# Designing an antibody Fv against a phosphoesterase

The target is a phosphoesterase from an Anaerolineae bacterium: MAEEVAMLFGVVSDTHGYFQPGLRKLFKGVDHILHAGDIDSQSVMAALEEIAPVTAVHGNVDRGLLAARYPAWLDMEVEGHRLLLVHRGGRVLQAEPTLAAILRRICPDIVVYGHTHRAQAGWEGSIYSFNPGLGGRPRLGIRPSAGLLVVEPGRVEGTIHML

The starting Fv, numbered sequentially along each chain: VH: QVQLVQSGAEVKKPGASVKVSCKASGYDFEEYNIHWVRQAPGQGLEWMGYIKVYFDKAEYNQKFKDRVTMTRDTSTSTVYMELSSLRSEDTAVYYCAREDGSVQSLHYWGQGTLVTVSS VL: DVVMTQSPLSLPVTLGQPASISCRSSQSLLGSDGENVLHWFQQRPGQSPRRLIYKASNRDSGVPDRFSGSGSGTDFTLKISRVEAEDVGVYYCSQSYYKPYTFGGGTKVEIK

A model of the two together, with the target as the first chain:
């Protein structure tokens, strides 16, 4: 019981076919890895699986086998919290209609998303929102990042780490 | 300023139901979950459950799961707690309370609603 | 369920003197960040509870600095450095680390 009080997630998104080597150090010792979509290559997933078990959703650029293999969104129960993993997220309280429909079905406590390439970690009222940022190669004006997310019965906290 | 204003006292017979309202103001109503806590006369505090207000979705203390229903009405910024199959031991002051998101603790409290169950 | 045990149940104090209230939980409330999800509430006669301290040691806004909280894991203390007349009431510790949320049985502070 005490040993399973905390779940530590490695969180990455928008790798776009490139495995950031800094993820091995950052994700050392995590219990599980979440990939919030735009994977673009199975080689990224293979590298992540070497570190810890991976759960993923597909994003806009994921086609063929990746789109078939991974769902568009999923939810899980973690230490009494409902966690939604979805690629196209954003501000929960101002969600676009497609996201709003998923949110109303799932009723999450935690939303992990990607797509925007902009890292975000924090509470929107009673809902925790977490985007690890751009997990792949640097883009113009955007430094790559990933996250660590701790989920306990009475605590949710994420941190953003530049790569 | 955050304020929670509850409906007035009620007297009920055993076996009846009661529905207590809690009107919120001073913040974006849908942003924060609201909990219900009761206090029997001369006794301590007992957590009954909470509603995820944004979603109109509740989770209940298992002790009350078959008898309690929590709902909300966004047009009036009001949450409701309904307790059915009332017994004399349900006589208590019922409080609504809003959590802080990051702390997950009951920071703002309503004034309480006395429900008396008498034969 | 996490059982919260307070002592003493009744605490008569002289105005201006310190007061100390103990709270023990049946399970550790310590998170992996080193913070404890344990809170203190004050209930004055005829009023709703008011949160004084959150996460063991953090005073809420507007709470006088004569109130302080300490402790970790399973043992917690609320201290009032100099009791004033307005401090009369029942004090509850509460945990919100595990559901269901649970409260201590209360400590009645009164002026002797």
């Amino acid at each position: 019981m005490a040993e399973e009080v905390a779940m530590l997630f490695g969180v990455v998104s928008d790798t776009h076919g490139y495995f950031q080597p800094g993820l091995r150090k950052l994700f050392k010792g995590v219990d599980h890895i979440l990939h919030a979509g735009d994977i673009d290559s199975q080689s990224v997933m293979a590298a992540l699986e070497e570190i810890a078990p991976v759960t993923a959703v597909h994003g806009n650029v994921d086609r063929g086998l990746l789109a078939a293999r991974y769902p568009a969104w999923l939810d899980m129960e973690v230490e009494g919290h409902r966690l939604l993993l979805v690629h196209r997220g954003g501000r929960v309280l101002q969600a676009e209609p497609t996201l709003a429909a998923i949110l109303r079905r799932i009723c999450p406590d935690i939303v992990v998303y990607g797509h925007t390439h902009r890292a975000q970690a924090g509470w929107e009222g009673s809902i925790y929102s977490f985007n690890p940022g751009l997990g792949g190669r640097p883009r113009l004006g955007i430094r790559p990042s990933a996250g660590l997310l701790v989920v306990e019965p009475g605590r949710v906290e994420g941190t953003i780490h530049m790569l | 300023q955050v304020q929670l204003v509850q409906s007035g006292a009620e007297v009920k017979k055993p076996g009846a139901s009661v529905k207590v309202s809690c009107k919120a103001s001073g913040y974006d109503f849908e942003e924060y979950n609201i909990h219900w806590v009761r206090q029997a006369p001369g006794q301590g505090l007992e957590w009954m459950g909470y509603i995820k207000v944004y979603f109109d979705k509740a989770e209940y203390n298992q002790k009350f799961k078959d008898r309690v229903t929590m709902t909300r009405d966004t047009s009036t910024s009001t949450v409701y707690m309904e307790l059915s199959s009332l017994r004399s031991e349900d006589t208590a002051v019922y409080y609504c309370a809003r959590e802080d998101g990051s702390v997950q603790s009951l920071h703002y409290w309503g004034q309480g609603t006395l429900v008396t169950v008498s034969s | 369920d996490v059982v919260m045990t307070q002592s003493p149940l009744s605490l008569p104090v002289t105005l201006g003197q310190p007061a100390s209230i103990s709270c023990r939980s049946s399970q550790s409330l310590l998170g992996s960040d080193g913070e404890n999800v344990l809170h203190w509430f004050q209930q004055r006669p005829g009023q709703s509870p008011r949160r004084l301290i959150y996460k063991a040691s953090n005073r809420d806004s507007g709470v006088p600095d004569r109130f302080s909280g300490s402790g970790s894991g399973t043992d917690f203390t609320l201290k009032i450095s100099r009791v004033e007349a307005e401090d009369v009431g029942v004090y509850y510790c509460s945990q919100s680390y595990y559901k269901p949320y649970t409260f201590g049985g209360g400590t009645k502070v009164e002026i002797k």

All structures and outcomes here are computed predictions, and none has been tested experimentally.

## Round 1: VH Y32G/VL G31L/D33G

What happens when CDR-H1 and CDR-L1 each trade a side chain for glycine, and a VL glycine becomes leucine? The variant scores far below the starting design, which remains the running best.

Originally, VH Y32 rests against target G125, VL G31 grazes target E152, and VL D33 forms a salt bridge with target R155. The variant has no reliable placement. Lost contacts and floppier loops are both plausible causes.

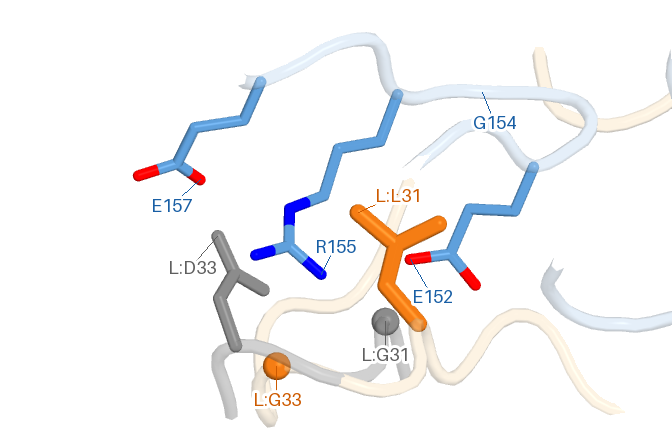
VL G31L/D33G near target E152, R155 and E157, with old side chains gray, new ones orange and target residues blue. These views use one predicted model apiece and draw its polar contacts as dashes; the text counts only contacts that most of the models share.

## Round 2: VH F55Y

Does adding a hydroxyl to this CDR-H2 ring matter? Predicted binding is improved, and VH F55Y enters the running best.

The phenylalanine lies against target L103, C107, P108 and I127. Tyrosine keeps that largely nonpolar seat and adds a hydrogen bond to the backbone of target P108, which probably explains the gain.

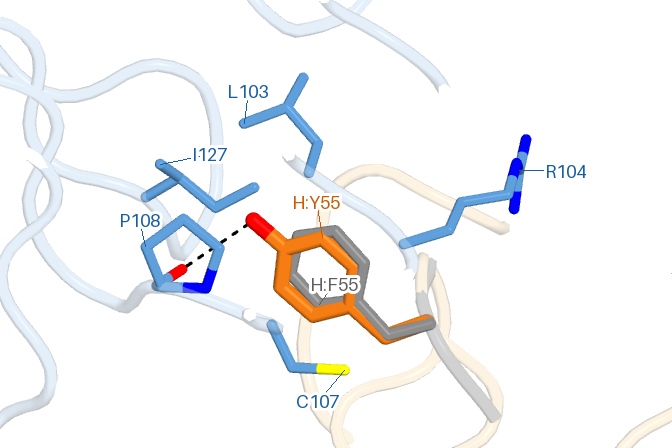
VH F55Y among target L103, C107, P108 and I127.

## Round 3: VH K52N

How does a shorter, neutral side chain fare at this CDR-H2 position? It is predicted to destabilize the complex severely, so lysine stays.

VH K52 forms a salt bridge with target D109 and a hydrogen bond to the backbone of target C107. Asparagine merely brushes target I127. This target loop appears to need lysine's reach, its charge, or both.

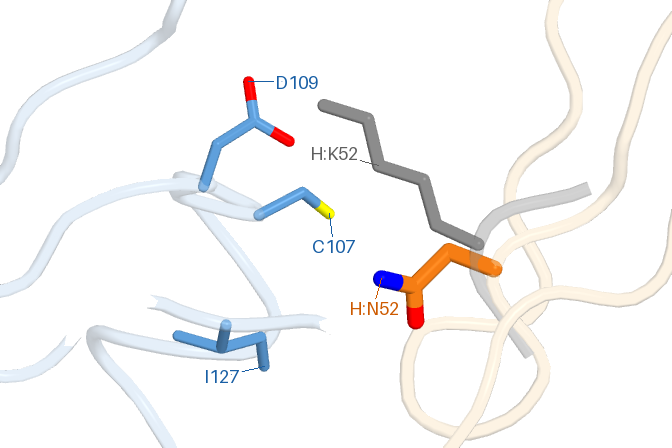
VH K52N beside target C107, D109 and I127.

## Round 4: VH Y32F/K52R/Y54F/Y55R

What if two VH tyrosines lose their hydroxyls while positions 52 and 55 become arginine? The combination comes out far behind in the prediction and is dropped.

No dependable pose emerges. Phenylalanine cannot supply the hydrogen bond from VH Y54 to the backbone of target V92, and arginine would bring charge to the nonpolar seat of VH Y55. Neither can be blamed individually.

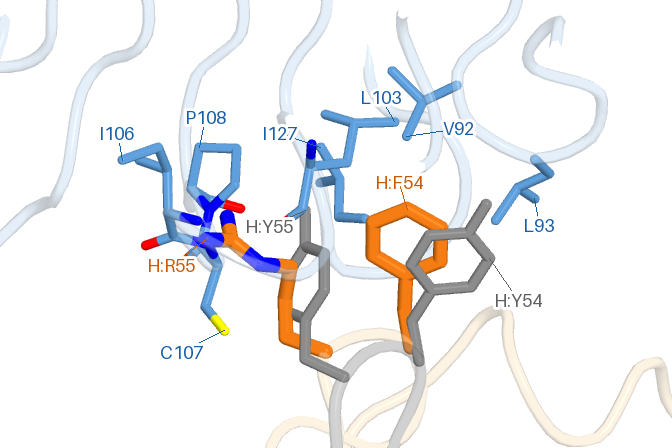
VH Y54F/Y55R, laid onto the earlier design's pose, near target V92, L93, L103 and P108.

## Round 5: VH S102E

What does a negative charge do at this CDR-H3 position? Predicted binding is essentially unchanged, and serine is retained.

Both side chains lie against target W123. Glutamate finds no charged partner, which may be why it adds nothing.

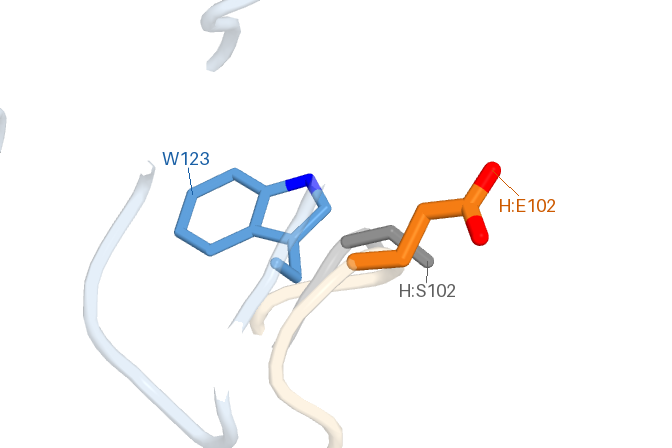
VH S102E against target W123.

## Round 6: VL Y97R

How does arginine compare with tyrosine in CDR-L3? The two score about level, leaving the running best as it is.

VL Y97 touches target V5, E152, P153 and G154 and hydrogen-bonds to E152. Arginine covers less surface, but forms a salt bridge with target E152 and a hydrogen bond to the backbone of P153. Both make a backbone bond with target G154. The polar gains seem to offset the lost packing.

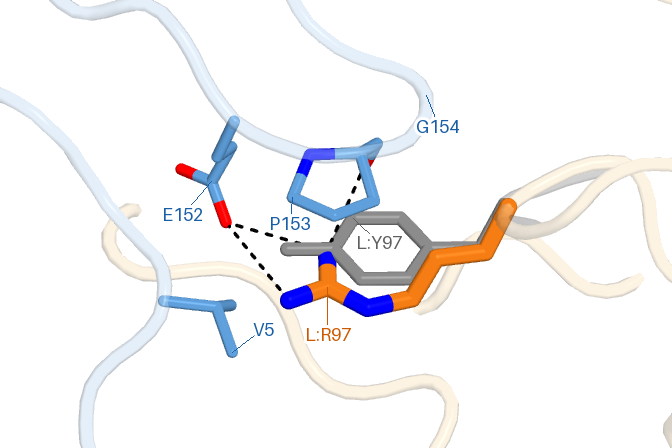
VL Y97R with target V5, E152, P153 and G154.

## Round 7: VH Y32F/Q104F/VL G31H

What comes of placing these rings in CDR-H1, CDR-H3 and CDR-L1? The prediction hardly moves, and the set is not kept.

VH F32 still rests on target G125. VH F104 settles against target H81, W123, G154 and R155, which glutamine only skims. VL H31 hydrogen-bonds to the backbone of target P153 and G154, but VL Y97 loses its bonds to target E152 and G154. The VL residues may be competing for the same loop.

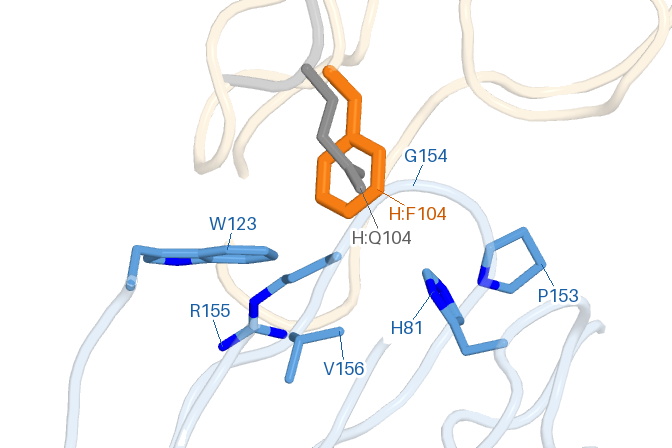
VH Q104F near target H81, W123, G154 and R155.

## Round 8: VH E31T/Y54D/Y55R

What follows when both these CDR-H2 tyrosines become charged and CDR-H1 gains a threonine? Predicted binding is sharply reduced, and the running best stands.

The variant cannot be placed with confidence. Beforehand, VH E31 touches target L93, while the tyrosines cover a patch including target V92, L93, L103 and I127. Charged groups probably suit that greasy surface poorly.

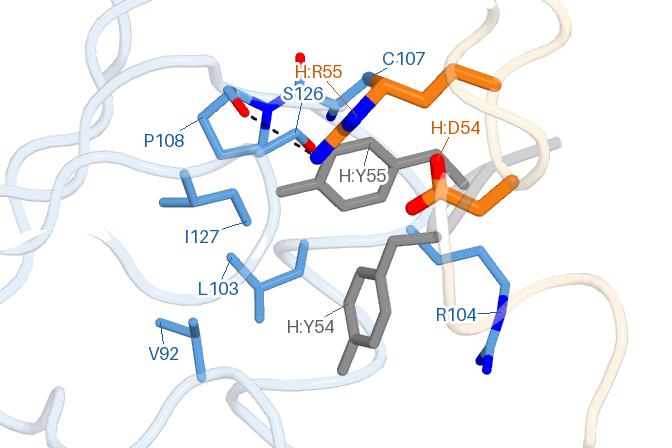
VH Y54D/Y55R near target V92, L103, P108 and I127.

## Round 9: VH E31V/Y54N/S102F/Q104N

How do replacements spread across all the VH CDRs play out? They score far below the running best and are discarded.

The pose shifts. VH V31 keeps the backbone bond to target S126, and VH F102 still meets target W123. However, VH N54 leaves target V92, L93 and I127, VH N104 only grazes target G154, and VH N33 stops nestling against target S126. Uncovering the nonpolar patch is a likely contributor.

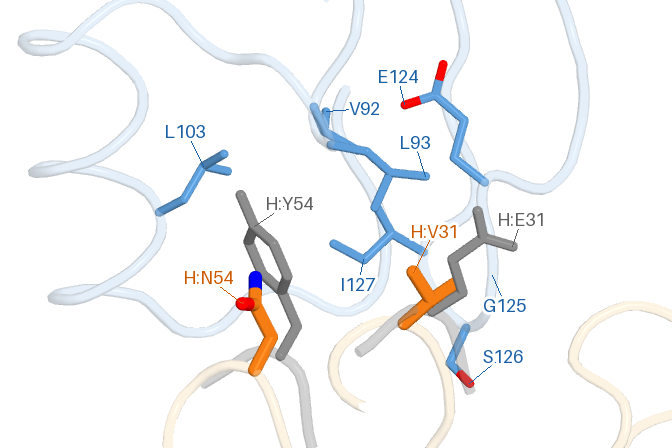
VH E31V/Y54N near target V92, L93, S126 and I127.

## Round 10: VH Y32N/N33S/Y55E

What about small polar residues in CDR-H1 with an acid in CDR-H2? This set is predicted to diminish binding greatly and is not adopted.

No convincing pose remains. The replacements remove the ring over target G125, shorten the residue beside target S126, and swap the VH Y55 ring for a negative charge that may sit badly near target D109.

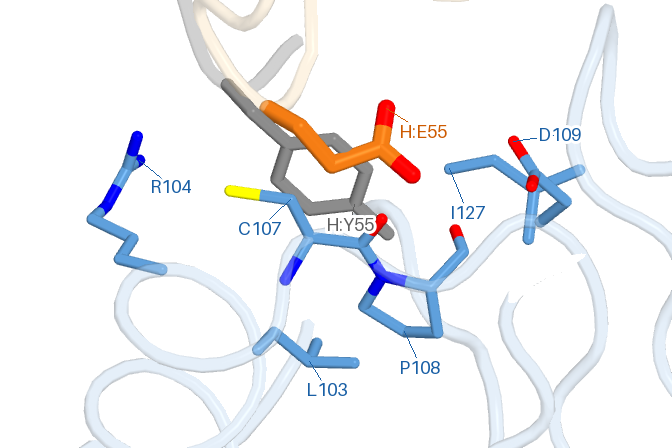
VH Y55E, laid onto the earlier design's pose, near target L103, P108 and D109.

## Round 11: VH Y54H/Y55N/VL Y98V

What is the effect of smaller, uncharged residues in place of tyrosines in CDR-H2 and CDR-L3? The variant falls far behind in the prediction, so the tyrosines stay.

Its placement is uncertain. The VH pair becomes more polar, and VL loses the ring that leans on target P153. Reduced nonpolar coverage could explain the drop without any added charge.

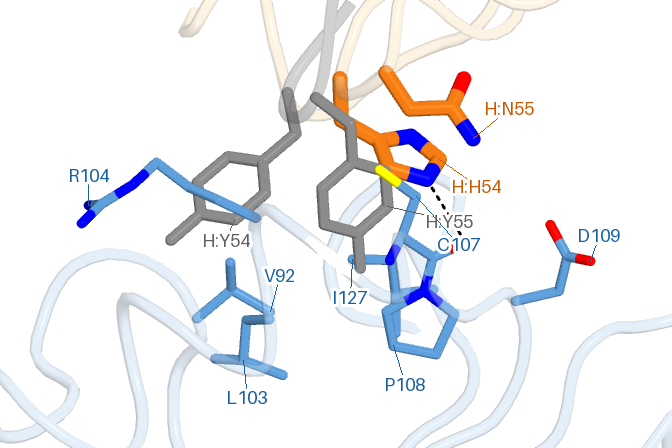
VH Y54H/Y55N near target V92, L103, P108 and I127.

## Round 12: VH Y32L/N33G/VL S32G/Y98I

How does the Fv respond to aliphatic residues at VH 32 and VL 98, with new glycines in CDR-H1 and CDR-L1? Predicted binding is much reduced, and nothing carries forward.

The binding mode is unresolved. Glycine removes the hydroxyl of VL S32, which hydrogen-bonds to target E152 and R155. The rings against target G125 and P153 go too, so the cause cannot be narrowed down.

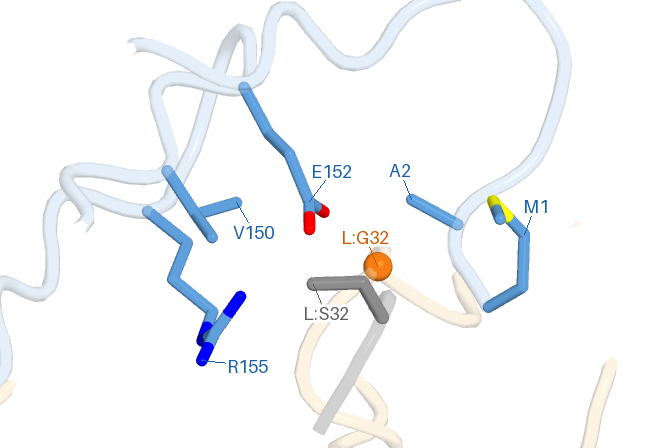
VL S32G, laid onto the earlier design's pose, near target E152 and R155.

## Round 13: VH E31L/Y32W/K52R/Y54D

What if CDR-H1 becomes more hydrophobic while CDR-H2 takes an arginine and an aspartate? The result scores well below the running best and is set aside.

VH R52 reproduces lysine's bonds to target C107 and D109, and VH W32 stays on target G125. VH L31 touches target R91 instead of L93. VH D54 loses its hold on target V92 and L93 and scarcely reaches I127, making it the leading suspect, although VH E30 and Y55 partly fill in.

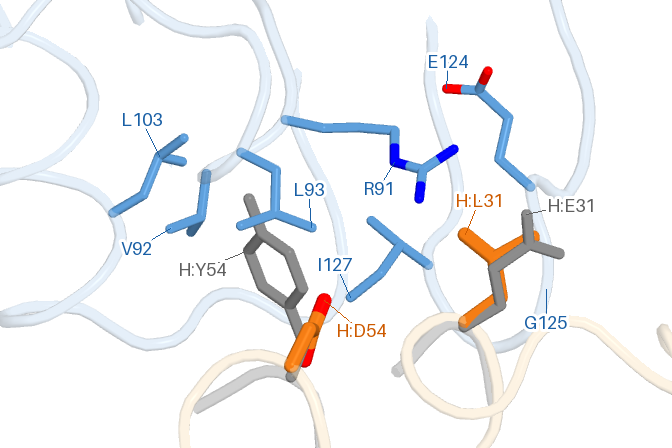
VH E31L/Y54D near target R91, V92, L93 and I127.

## Round 14: VH Y54W/Y55I/VL S32T/D33P

What happens with different hydrophobic shapes in CDR-H2, plus threonine and proline in CDR-L1? They are predicted to destabilize the complex markedly and are not retained.

VH W54 meets target V92 and L103, and VH I55 meets target R104 and C107, but both lose their tyrosine's hydrogen bond and its contact with target I127. VL T32 still bonds to target E152. VL P33 gives up the salt bridge to target R155, which VL E35 takes over. Hydrophobicity alone seems insufficient here.

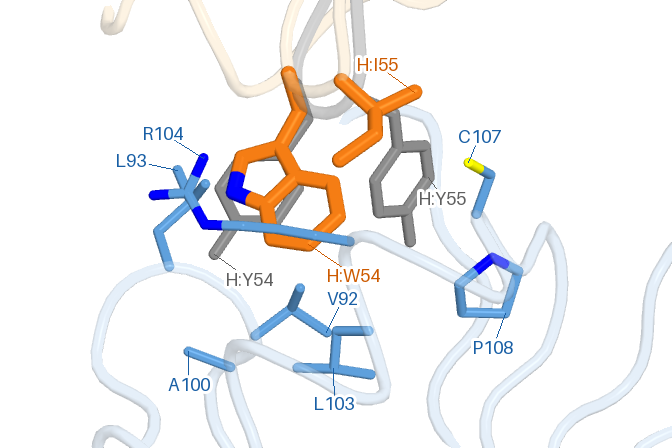
VH Y54W/Y55I near target V92, L103, R104 and C107.

## Round 15: VH E31L/Y32F/Q104F/VL Y97R

How do these previously tried replacements in CDR-H1, CDR-H3 and CDR-L3 behave together? They are predicted to boost binding, and all join the running best.

VH L31 touches target L93 and E124 and preserves the backbone bond to target S126, while VH F32 stays on target G125. VH F104 covers target H81, W123, G154 and R155, and VL R97 pairs with target E152. VH Y54 loses contact with target L93. Fuller packing may drive the gain, but no single replacement can claim it, and VL Y97R was neutral alone.

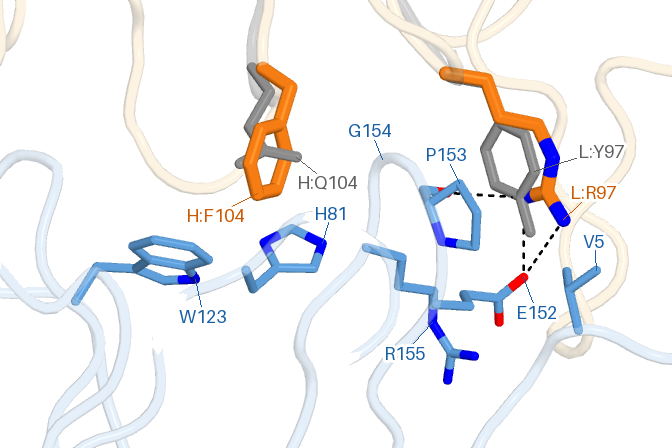
VH Q104F/VL Y97R near target H81, W123, E152 and R155.

## Round 16: VH F32T/Y54H/S102L/VL G31L

What results from more polar residues at VH 32 and 54, with leucines in CDR-H3 and CDR-L1? The variant comes out far behind in the prediction, and the running best holds.

The Fv docks differently. VH T32 has no consistent partner, VH H54 moves from the target V92 patch to R155, and the leucines land around target E77. These new contacts probably reflect loss of the original fit.

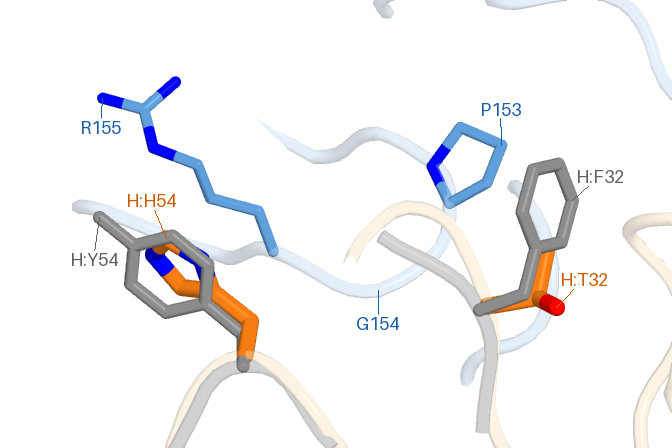
VH F32T/Y54H near target P153, G154 and R155, with the old binder laid onto the new pose.

## Round 17: VH N33Y/Y54L/E99L

What if CDR-H1 gains a tyrosine while CDR-H2 and CDR-H3 each take a leucine? Predicted binding is improved, and this becomes the running best.

VH Y33 keeps its backbone bond to target S126, adds a hydrogen bond to target D109 and reaches target I127. VH L54 drops the hydrogen bond to target V92 but stays against V92 and I127, and VH E30 now touches target L93. VH L99 gives up glutamate's bond to target S126. The new contacts may outweigh the losses, though the replacements are not tested separately.

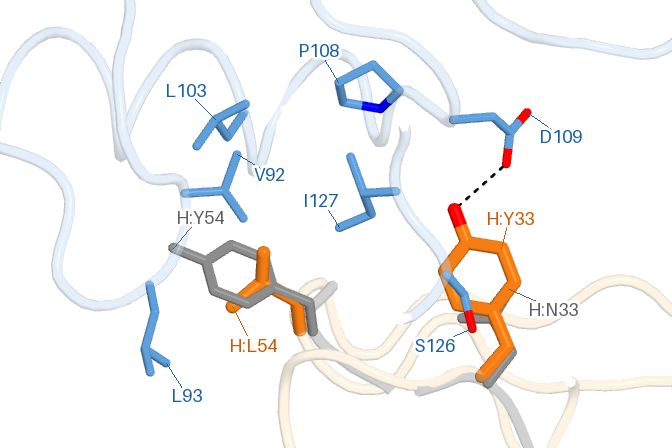
VH N33Y/Y54L near target V92, D109, S126 and I127.

## What this target wants

The best design carries VH E31L/Y32F/N33Y/Y54L/F55Y/E99L/Q104F and VL Y97R. It scores far above the start, with a confidently predicted interface.

Its sequence is: VH: QVQLVQSGAEVKKPGASVKVSCKASGYDFELFYIHWVRQAPGQGLEWMGYIKVLYDKAEYNQKFKDRVTMTRDTSTSTVYMELSSLRSEDTAVYYCARLDGSVFSLHYWGQGTLVTVSS VL: DVVMTQSPLSLPVTLGQPASISCRSSQSLLGSDGENVLHWFQQRPGQSPRRLIYKASNRDSGVPDRFSGSGSGTDFTLKISRVEAEDVGVYYCSQSRYKPYTFGGGTKVEIK

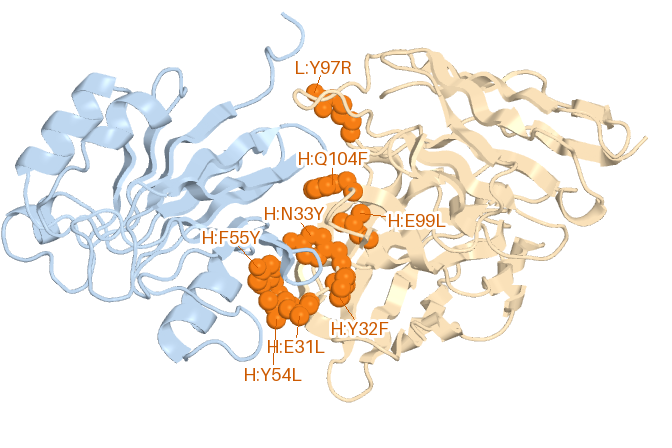
The final complex, with the target pale blue, the binder pale orange and side chains that differ from the start as orange spheres.

The clearest preferences come from single replacements in CDR-H2. The predictions favor tyrosine at VH 55, covering target L103, C107, P108 and I127 while bonding to the P108 backbone. They also favor a long, positive residue at VH 52 to reach target D109.

Evidence from combinations is less direct. It favors leucine or tyrosine at VH 54 against target V92 and I127, leucine at VH 31, a ring at VH 32 over target G125, tyrosine at VH 33 and phenylalanine at VH 104 beside target W123. VH 102 accepts serine or glutamate.

VL holds a more polar region around target E152 and R155. The favored designs keep VL S32 and D33 there, tyrosine or arginine at VL 97, and VL Y98 against target P153.

The predictions argue against asparagine at VH 52. They also disfavor, though only in combinations, charged or small polar residues at VH 54 and 55, removing the ring at VH 32, and new glycines in CDR-H1 or CDR-L1.